Client: The target is a terminase from Moraxellaceae: MAKTATQLLRRLMTKADLSNQVSALALLNARQTWSDYVDTQDNQRDWTDVQTVLTELSIIVKQICAGDCRINPETRKDLADLVTMLRHSIATGEILEPKPVPMPMPEPANDDDDGKEAA
The starting binder is a nanobody, numbered sequentially along its chain: QVQLVETGGGLVQAGGSLRLSCATSGFTFSRQLAGWYRQAPGKERELVASIDSEGLTVYADSVKGRFTISRDNAKNTISLEMNSLKPDDTAVYYCNITTSSGGYEQNWGQGTQVTVSS

The two are predicted to dock like this:
Amino acid sequence: MAKTATQLLRRLMTKADLSNQVSALALLNARQTWSDYVDTQDNQRDWTDVQTVLTELSIIVKQICAGDCRINPETRKDLADLVTMLRHSIATGEILEPKPVPMPMPEPANDDDDGKEAA
Amino acid sequence: QVQLVETGGGLVQAGGSLRLSCATSGFTFSRQLAGWYRQAPGKERELVASIDSEGLTVYADSVKGRFTISRDNAKNTISLEMNSLKPDDTAVYYCNITTSSGGYEQNWGQGTQVTVSS
């Protein structure tokens, strides 16, 4: 079952039980930044917001690796999956959770000859 | 033009209580990360408490159980209830709003002095 970045962040917020304030603040910042990012229409989104979320998540990872923060074991994969998903998005340019600008109702096409192409 | 105005600081005896308030304007308050920070003389500014747009909170370890952050989206205010105050809580307290769009921007109030005497 594939989860979105929004769903992974909500799971971390509710279940990770991060044991130090540095990591907890970083997660809160990441969640707020992501929420604002996905609420923004695609053509106004800024890749620096995605990088900001990754920076905050890397703070959490560093605290865990240094032994300064505990995380509920059942959410370790959620954190790893989220980091992987965001890195992939930056690397490929794929926009996660798109919110395209609503388009005007198109006028009917002026079709007349598209069926001529037979090779 | 974001504006942040802190009130409620003052002098209080150890063990006492204060309530700080921050009036905010010039932005969509209900969608912003809000917080209180403090700076004692000769020290760096440090987090006291933060609250997100959904009401989730983070507290500094030194204030957990004694301080409570809240937000009132209808009044565009952020509050900090401070109980069981200690001399180590003496600092200038700053209200903060962090906007996430466009690469993080922090907006600060002018600060309000809290002094806890022993």
Where do they meet?

Consultant: On a mostly helical face of the target. The binder's CDR2 lies against the target's Met13, Ala24, Leu28, Arg10 and Arg31, while CDR1 and CDR3 reach an acidic stretch including Asp36, Asp39, Asp49 and Glu56. Every structure and binding effect here is computed, not measured.

Client: The binder's Leu33 packs against the target's Leu28 and Asn29, its Glu54 forms salt bridges with Arg10 and Arg31, and its Leu56 touches Met13. How would predicted binding shift with L33S, E54H and L56W?

Consultant: It would probably weaken greatly, and no reliable pose emerges. Losing a hydrophobic side chain and a negative charge could both hurt, but the swaps can't be judged separately.

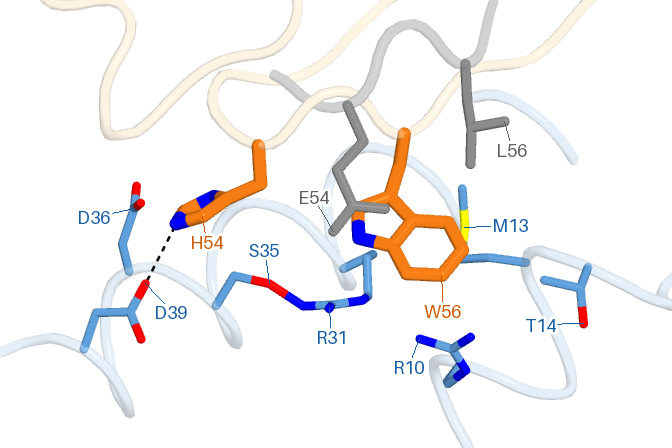
L56W and E54H near the target's Arg10, Met13 and Arg31, with old side chains gray, new ones orange and target residues blue. Dashes in these pictures mark polar contacts in a single prediction; the text goes by what most predictions agree on, which may be fewer bonds.

Client: Is L56F alone, at that CDR2 contact with the target's Met13, deleterious?

Consultant: No, it is predicted to be highly advantageous. Phe56 keeps Met13 and also reaches the target's Thr14 and Arg31, probably because a broad ring covers more of this surface than leucine does. This becomes the best design so far.

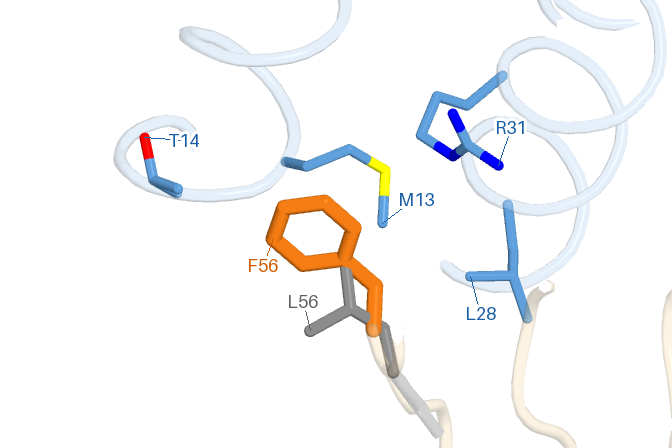
L56F with the target's Met13, Thr14, Leu28 and Arg31.

Client: Consider E54D, shortening the glutamate that pairs with the target's Arg10 and Arg31. Does it raise, lower or preserve predicted binding?

Consultant: It lowers predicted binding sharply. Asp54 holds Arg31 but loses the Arg10 salt bridge. The binder's Phe56 now touches Arg10, while its Ser53 loses a hydrogen bond to Arg31. Aspartate seems too short to serve both arginines.

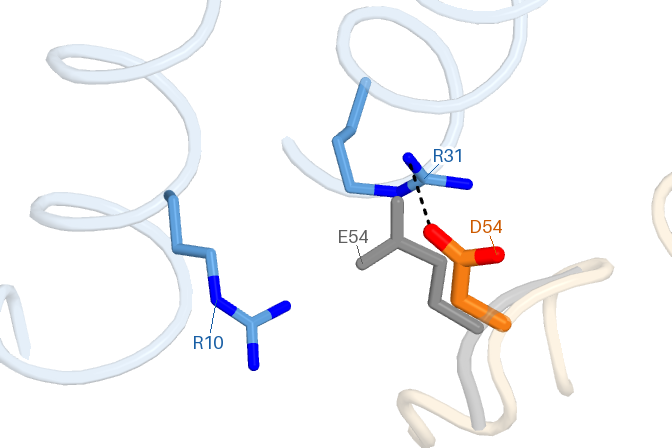
E54D with the target's Arg10 and Arg31.

Client: The binder's Ser53 hydrogen-bonds to the target's Arg31 and Gln32, its Ser100 bonds to Asp36 and touches Thr33, and its Gly102 grazes Thr48 and Asp49. Is weaker binding predicted with S53K, S100G and G102P?

Consultant: Yes, much weaker binding is predicted, with no dependable pose. Lysine might be repelled by the target's Arg31, glycine removes a hydroxyl and proline constrains CDR3. Any of these could contribute.

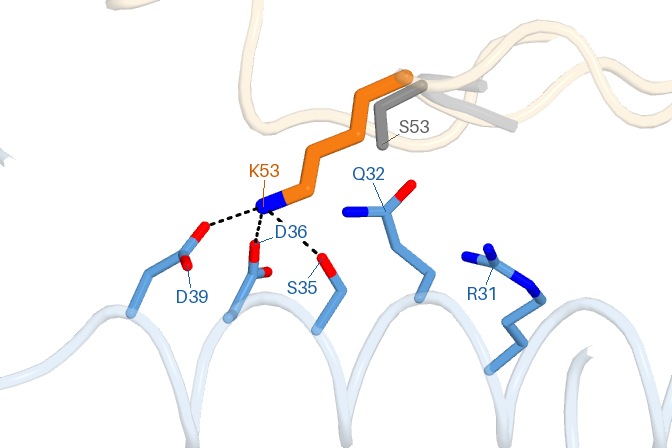
S53K with the target's Arg31, Gln32 and Ser35.

Client: Val58 in CDR2 rests on the target's Ala24, Leu25 and Leu28. Is V58T predicted to make this a weaker binder?

Consultant: Yes, far weaker by prediction, and its placement becomes uncertain. Threonine has nearly valine's shape, so the likely problem is a hydroxyl pressed into a nonpolar patch.

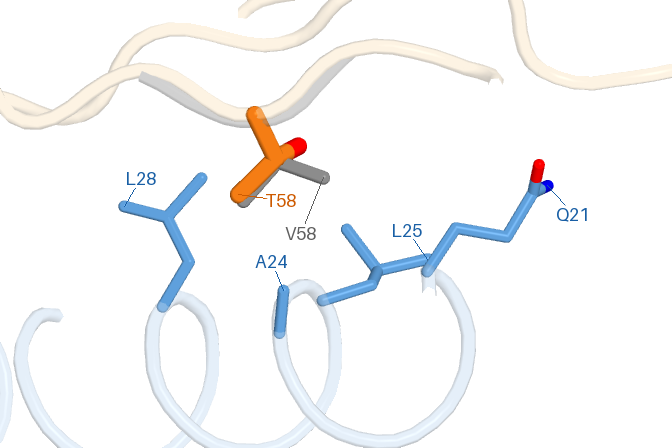
V58T laid onto the earlier pose, beside the target's Ala24, Leu25 and Leu28.

Client: How would modelled binding shift with S53A, F56L and G102N? The old residues respectively bond to the target's Arg31 and Gln32, cover Met13, Thr14 and Arg31, and skim Thr48 and Asp49.

Consultant: It would likely weaken a great deal, and no convincing complex forms. Returning to Leu56 surrenders an earlier gain, but the starting design docks with leucine, so the lost serine hydroxyl or the new asparagine may matter too.

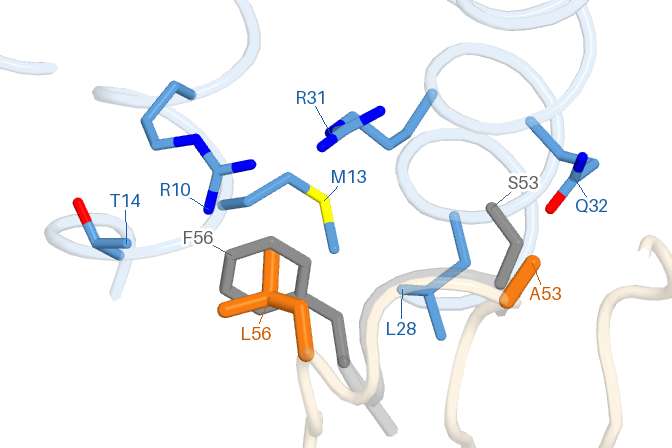
F56L and S53A near the target's Met13, Thr14, Arg31 and Gln32.

Client: Ser100 in CDR3 touches the target's Thr33 and hydrogen-bonds to Asp36. Is S100D deleterious?

Consultant: Yes, it is predicted to be severely deleterious, leaving no trustworthy pose. A carboxylate beside the target's Asp36 probably replaces a hydrogen bond with repulsion.

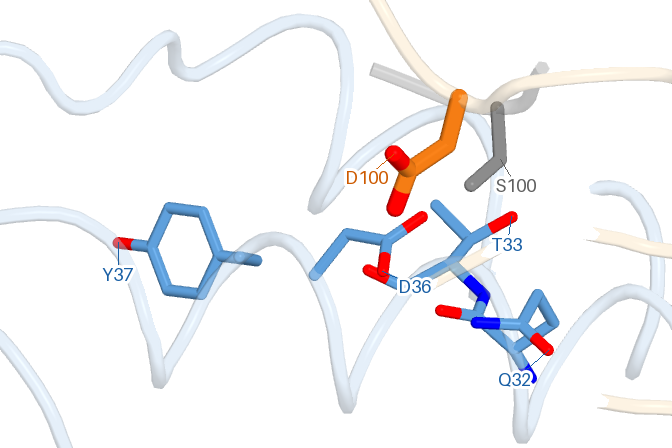
S100D laid onto the earlier pose, near the target's Thr33 and Asp36.

Client: Consider Y59N, at a CDR2 tyrosine that only brushes the target's Gln21. Does it raise, lower or preserve computed binding?

Consultant: It roughly preserves predicted binding. Asn59 is just as peripheral, suggesting that the ring adds little to the interface. The best design so far keeps Tyr59.

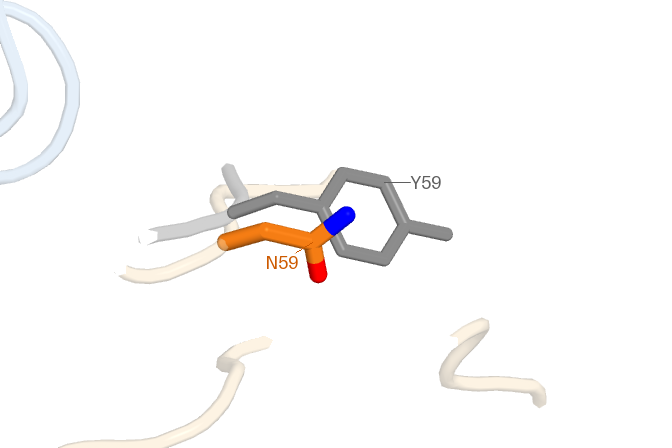
Y59N, with no target residue close enough to draw.

Client: The binder's Leu33 now rests on the target's Leu28, and its Ser101 grazes Asp36 and Asp49. Its Tyr104 lies against Asn29, Thr52 and Glu56, hydrogen-bonding to that glutamate. Is weaker binding expected with L33F, S101T and Y104V?

Consultant: Yes, far weaker binding is expected, and the pose is unresolved. Valine lacks tyrosine's reach and hydroxyl, and phenylalanine may crowd the target's Leu28, though no swap is isolated.

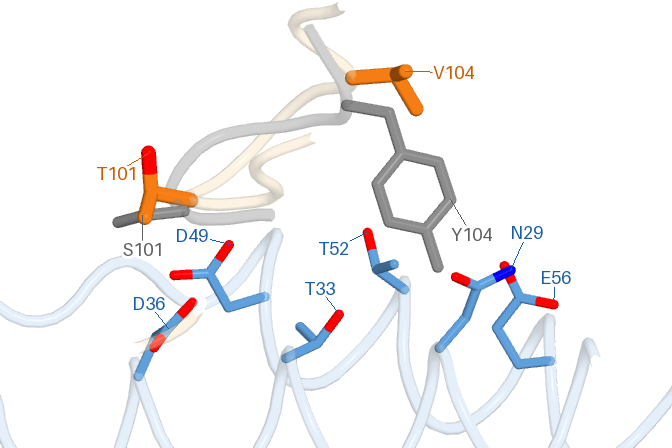
Y104V and S101T laid onto the earlier pose, near the target's Asn29, Asp36, Asp49, Thr52 and Glu56.

Client: Gly102 in CDR3 hardly meets the target's Thr48 and Asp49. Is G102D expected to make this a weaker binder?

Consultant: Yes, it is modelled as weaker. Asp102 finds no lasting partner, and the binder's Tyr104 loses its hold on the target's Glu56. The acidic surface plausibly pushes the added charge away, disturbing the loop.

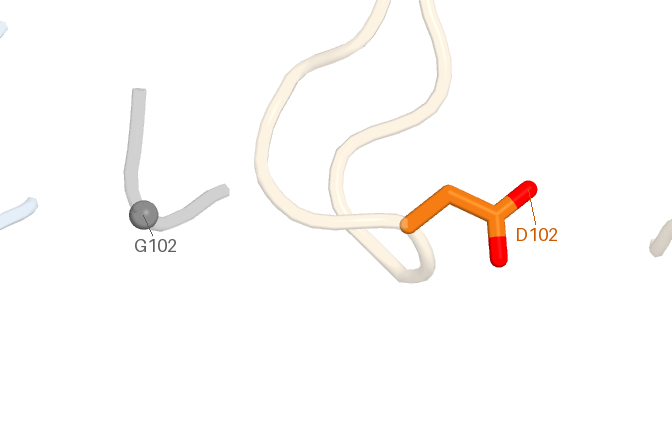
G102D with the old binder laid onto the new pose, and no target residue close enough to draw.

Client: The binder's own Arg31, in CDR1, pairs with the target's Asp39 and bonds through its backbone to Gln32. Its Ser100 meets Thr33 and Asp36, and its Gly102 sits near Thr48 and Asp49. How would predicted binding shift with R31K, S100N and G102R?

Consultant: It would probably strengthen, and all three carry forward in the best design so far. The contacts don't explain it: Lys31 only grazes the target's Gln32 and Asp36, Asn100 has no stable partner, and Arg102 skims Asp46 and Asp49. Extra positive charge near those aspartates may help, but no single swap can take the credit.

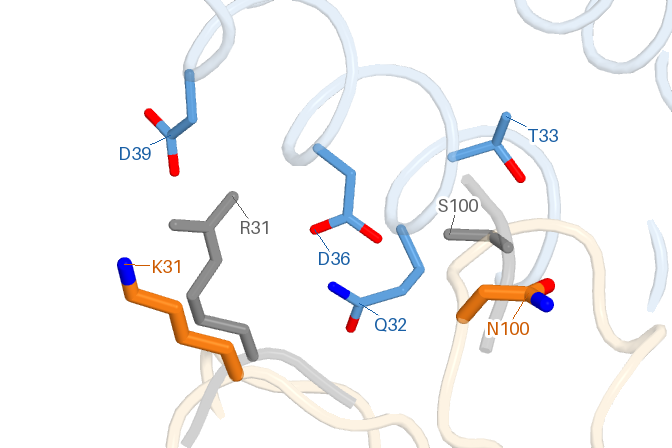
R31K and S100N with the target's Gln32, Thr33, Asp36 and Asp39.

Client: Back at the binder's Val58, on the target's Ala24, Leu25 and Leu28, is V58I deleterious?

Consultant: Yes, the prediction is that it weakens binding. Ile58 touches the same residues and Phe56 gains contact with the target's Arg10, but the framework's Asp61 loses its backbone hydrogen bond to Gln21. The extra bulk may nudge the binder aside. Taken with threonine, this suggests that both size and polarity matter here.

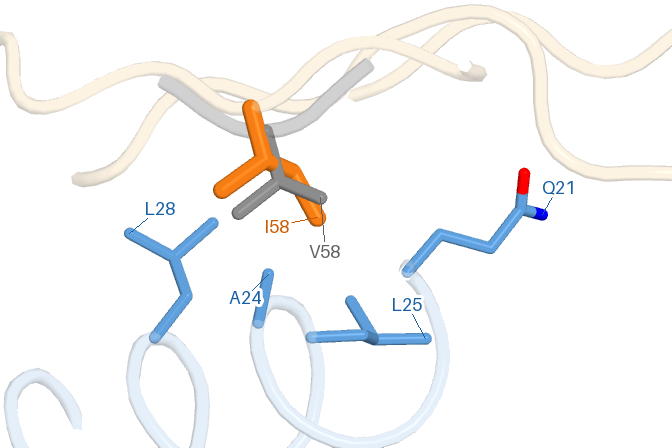
V58I with the target's Gln21, Ala24, Leu25 and Leu28.

Client: Consider I51M, D52E and Y59L in CDR2. Ile51 brushes the target's Leu28, Asp52 packs against Leu28 and forms a salt bridge with Arg31, and Tyr59 skims Gln21. Do they raise, lower or preserve modelled binding?

Consultant: They lower predicted binding greatly. Met51 stays marginal and Leu59 makes no consistent contact. Glu52 touches the target's Leu28 and Gln32 but loses Arg31, as do the binder's Ser53 and Phe56. The longer acid may disrupt that network, though it isn't tested alone.

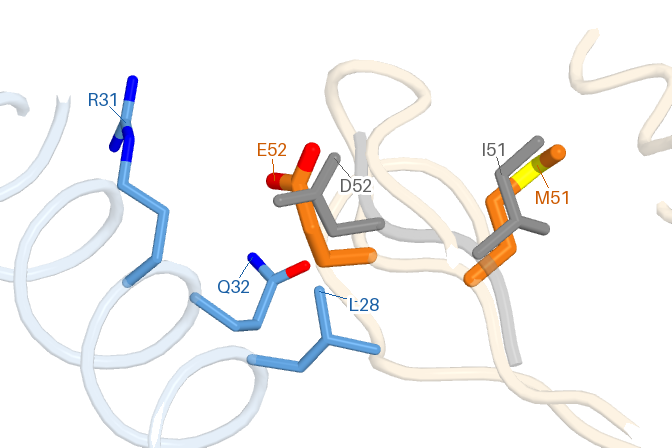
D52E and I51M with the target's Leu28, Arg31 and Gln32.

Client: The binder's Arg102 lightly touches the target's Asp46 and Asp49. Is weaker binding predicted with R102K?

Consultant: No, better binding is predicted. Lys102 hydrogen-bonds to the backbone of the target's Gln44, packs against Asp46 and bonds through its own backbone to Asp49. The binder's Asn100 also gains hydrogen bonds to Asn29 and Thr33. The slimmer side chain apparently lets CDR3 settle while keeping its charge. This is now the best design so far.

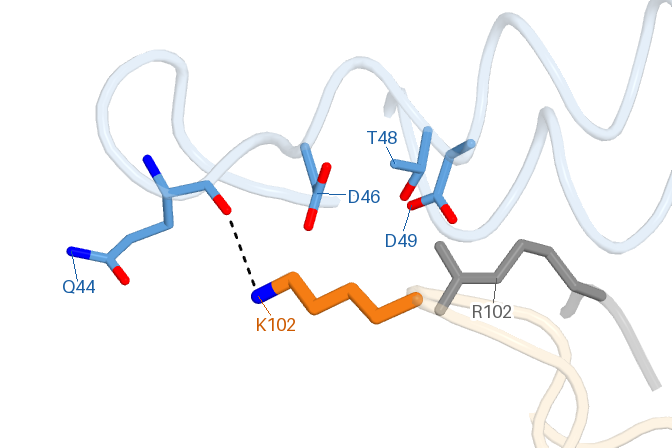
R102K with the old binder laid onto the new pose, near the target's Gln44, Asp46 and Asp49.

Client: The binder's Thr28 has no regular partner, its Lys31 now engages the target's Gln32 and Asp39, and its Lys102 holds Gln44, Asp46 and Asp49. Are T28D, K31R and K102G predicted to make this a weaker binder?

Consultant: Yes, much weaker in the prediction. Asp28 finds no partner either, the restored arginine pairs with the target's Asp39, and Gly102 keeps only the backbone bond to Asp49. The binder's Ser101 also loses a backbone bond to Asp36. Removing a lysine and adding an acid probably suit this negative surface poorly, but their shares are unknown.

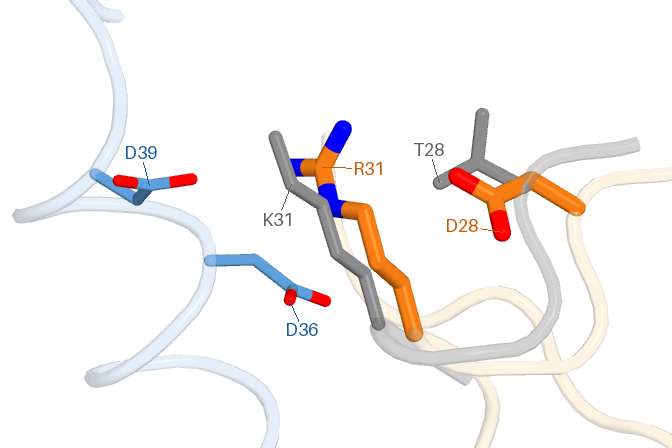
K31R and T28D with the target's Asp36 and Asp39.

Client: Thr57 in CDR2 scarcely reaches the target's Leu28. How would computed binding shift with T57L?

Consultant: It would likely weaken sharply. Leu57 stays at the margin, yet over in CDR3, Ser101 and Tyr104 lose hydrogen bonds to the target's Asp36 and Thr33. The local contacts don't explain this; threonine may help maintain the binder's shape.

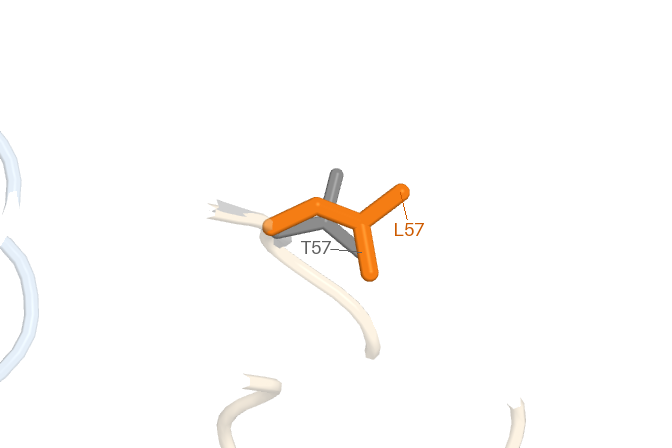
T57L, with no target residue close enough to draw.

Client: Leu33 in CDR1 now packs against the target's Leu28 and Gln32. Is L33P deleterious?

Consultant: Yes, it is expected to be strongly deleterious, and no credible pose remains. Proline probably both removes packing and distorts the backbone.

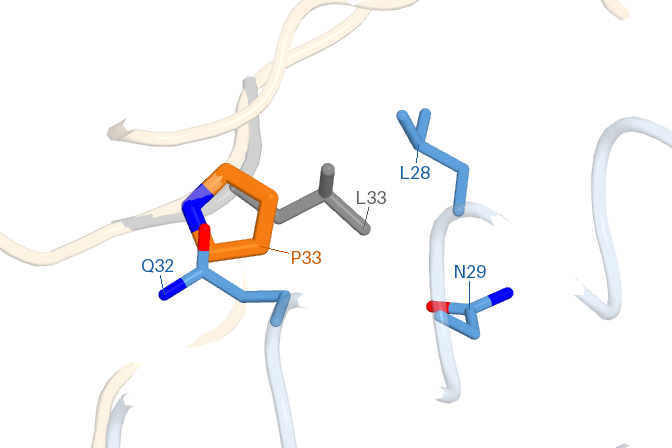
L33P laid onto the earlier pose, near the target's Leu28, Asn29 and Gln32.

Client: Which design is best overall?

Consultant: The one with R31K, L56F, S100N and G102K relative to the start. It has a confidently modelled interface and is predicted to bind far better: QVQLVETGGGLVQAGGSLRLSCATSGFTFSKQLAGWYRQAPGKERELVASIDSEGFTVYADSVKGRFTISRDNAKNTISLEMNSLKPDDTAVYYCNITTNSKGYEQNWGQGTQVTVSS

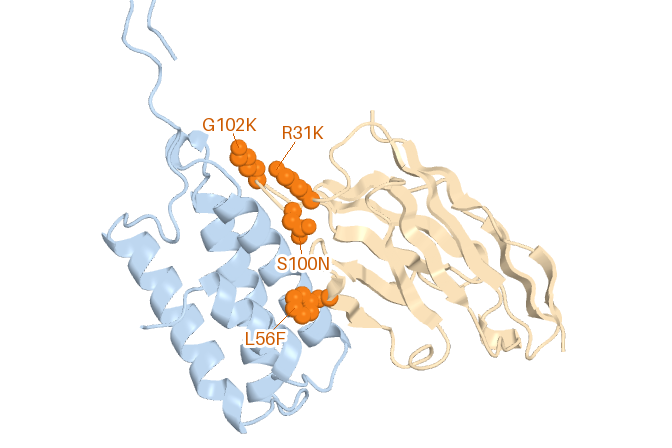
The whole final complex, with the target pale blue, the binder pale orange and side chains that differ from the start as orange spheres.

Client: So what does this target want from a binder?

Consultant: The predictions favor well-fitted nonpolar side chains in the middle: Leu33 and Val58 around the target's Leu28, and Phe56 over Met13 and Thr14. Beside them, the target's Arg10 and Arg31 suit a long acid at binder position 54, and Arg31 appears to suit Asp52 and Ser53 too.

Toward the acidic side, they favor positive or neutral polar binder residues: Lys102 by the target's Asp46 and Asp49, a basic residue at 31 for Asp39, Asn100 by Thr33, and Tyr104 reaching Glu56. Support for the choices at 31, 52, 53 and 104, and for asparagine at 100, comes only from contacts and combined swaps.

They argue against acids at binder positions 100 and 102, a shorter acid at 54, polarity or added bulk at 58, proline at 33 and leucine at 57, even though that position hardly meets the target.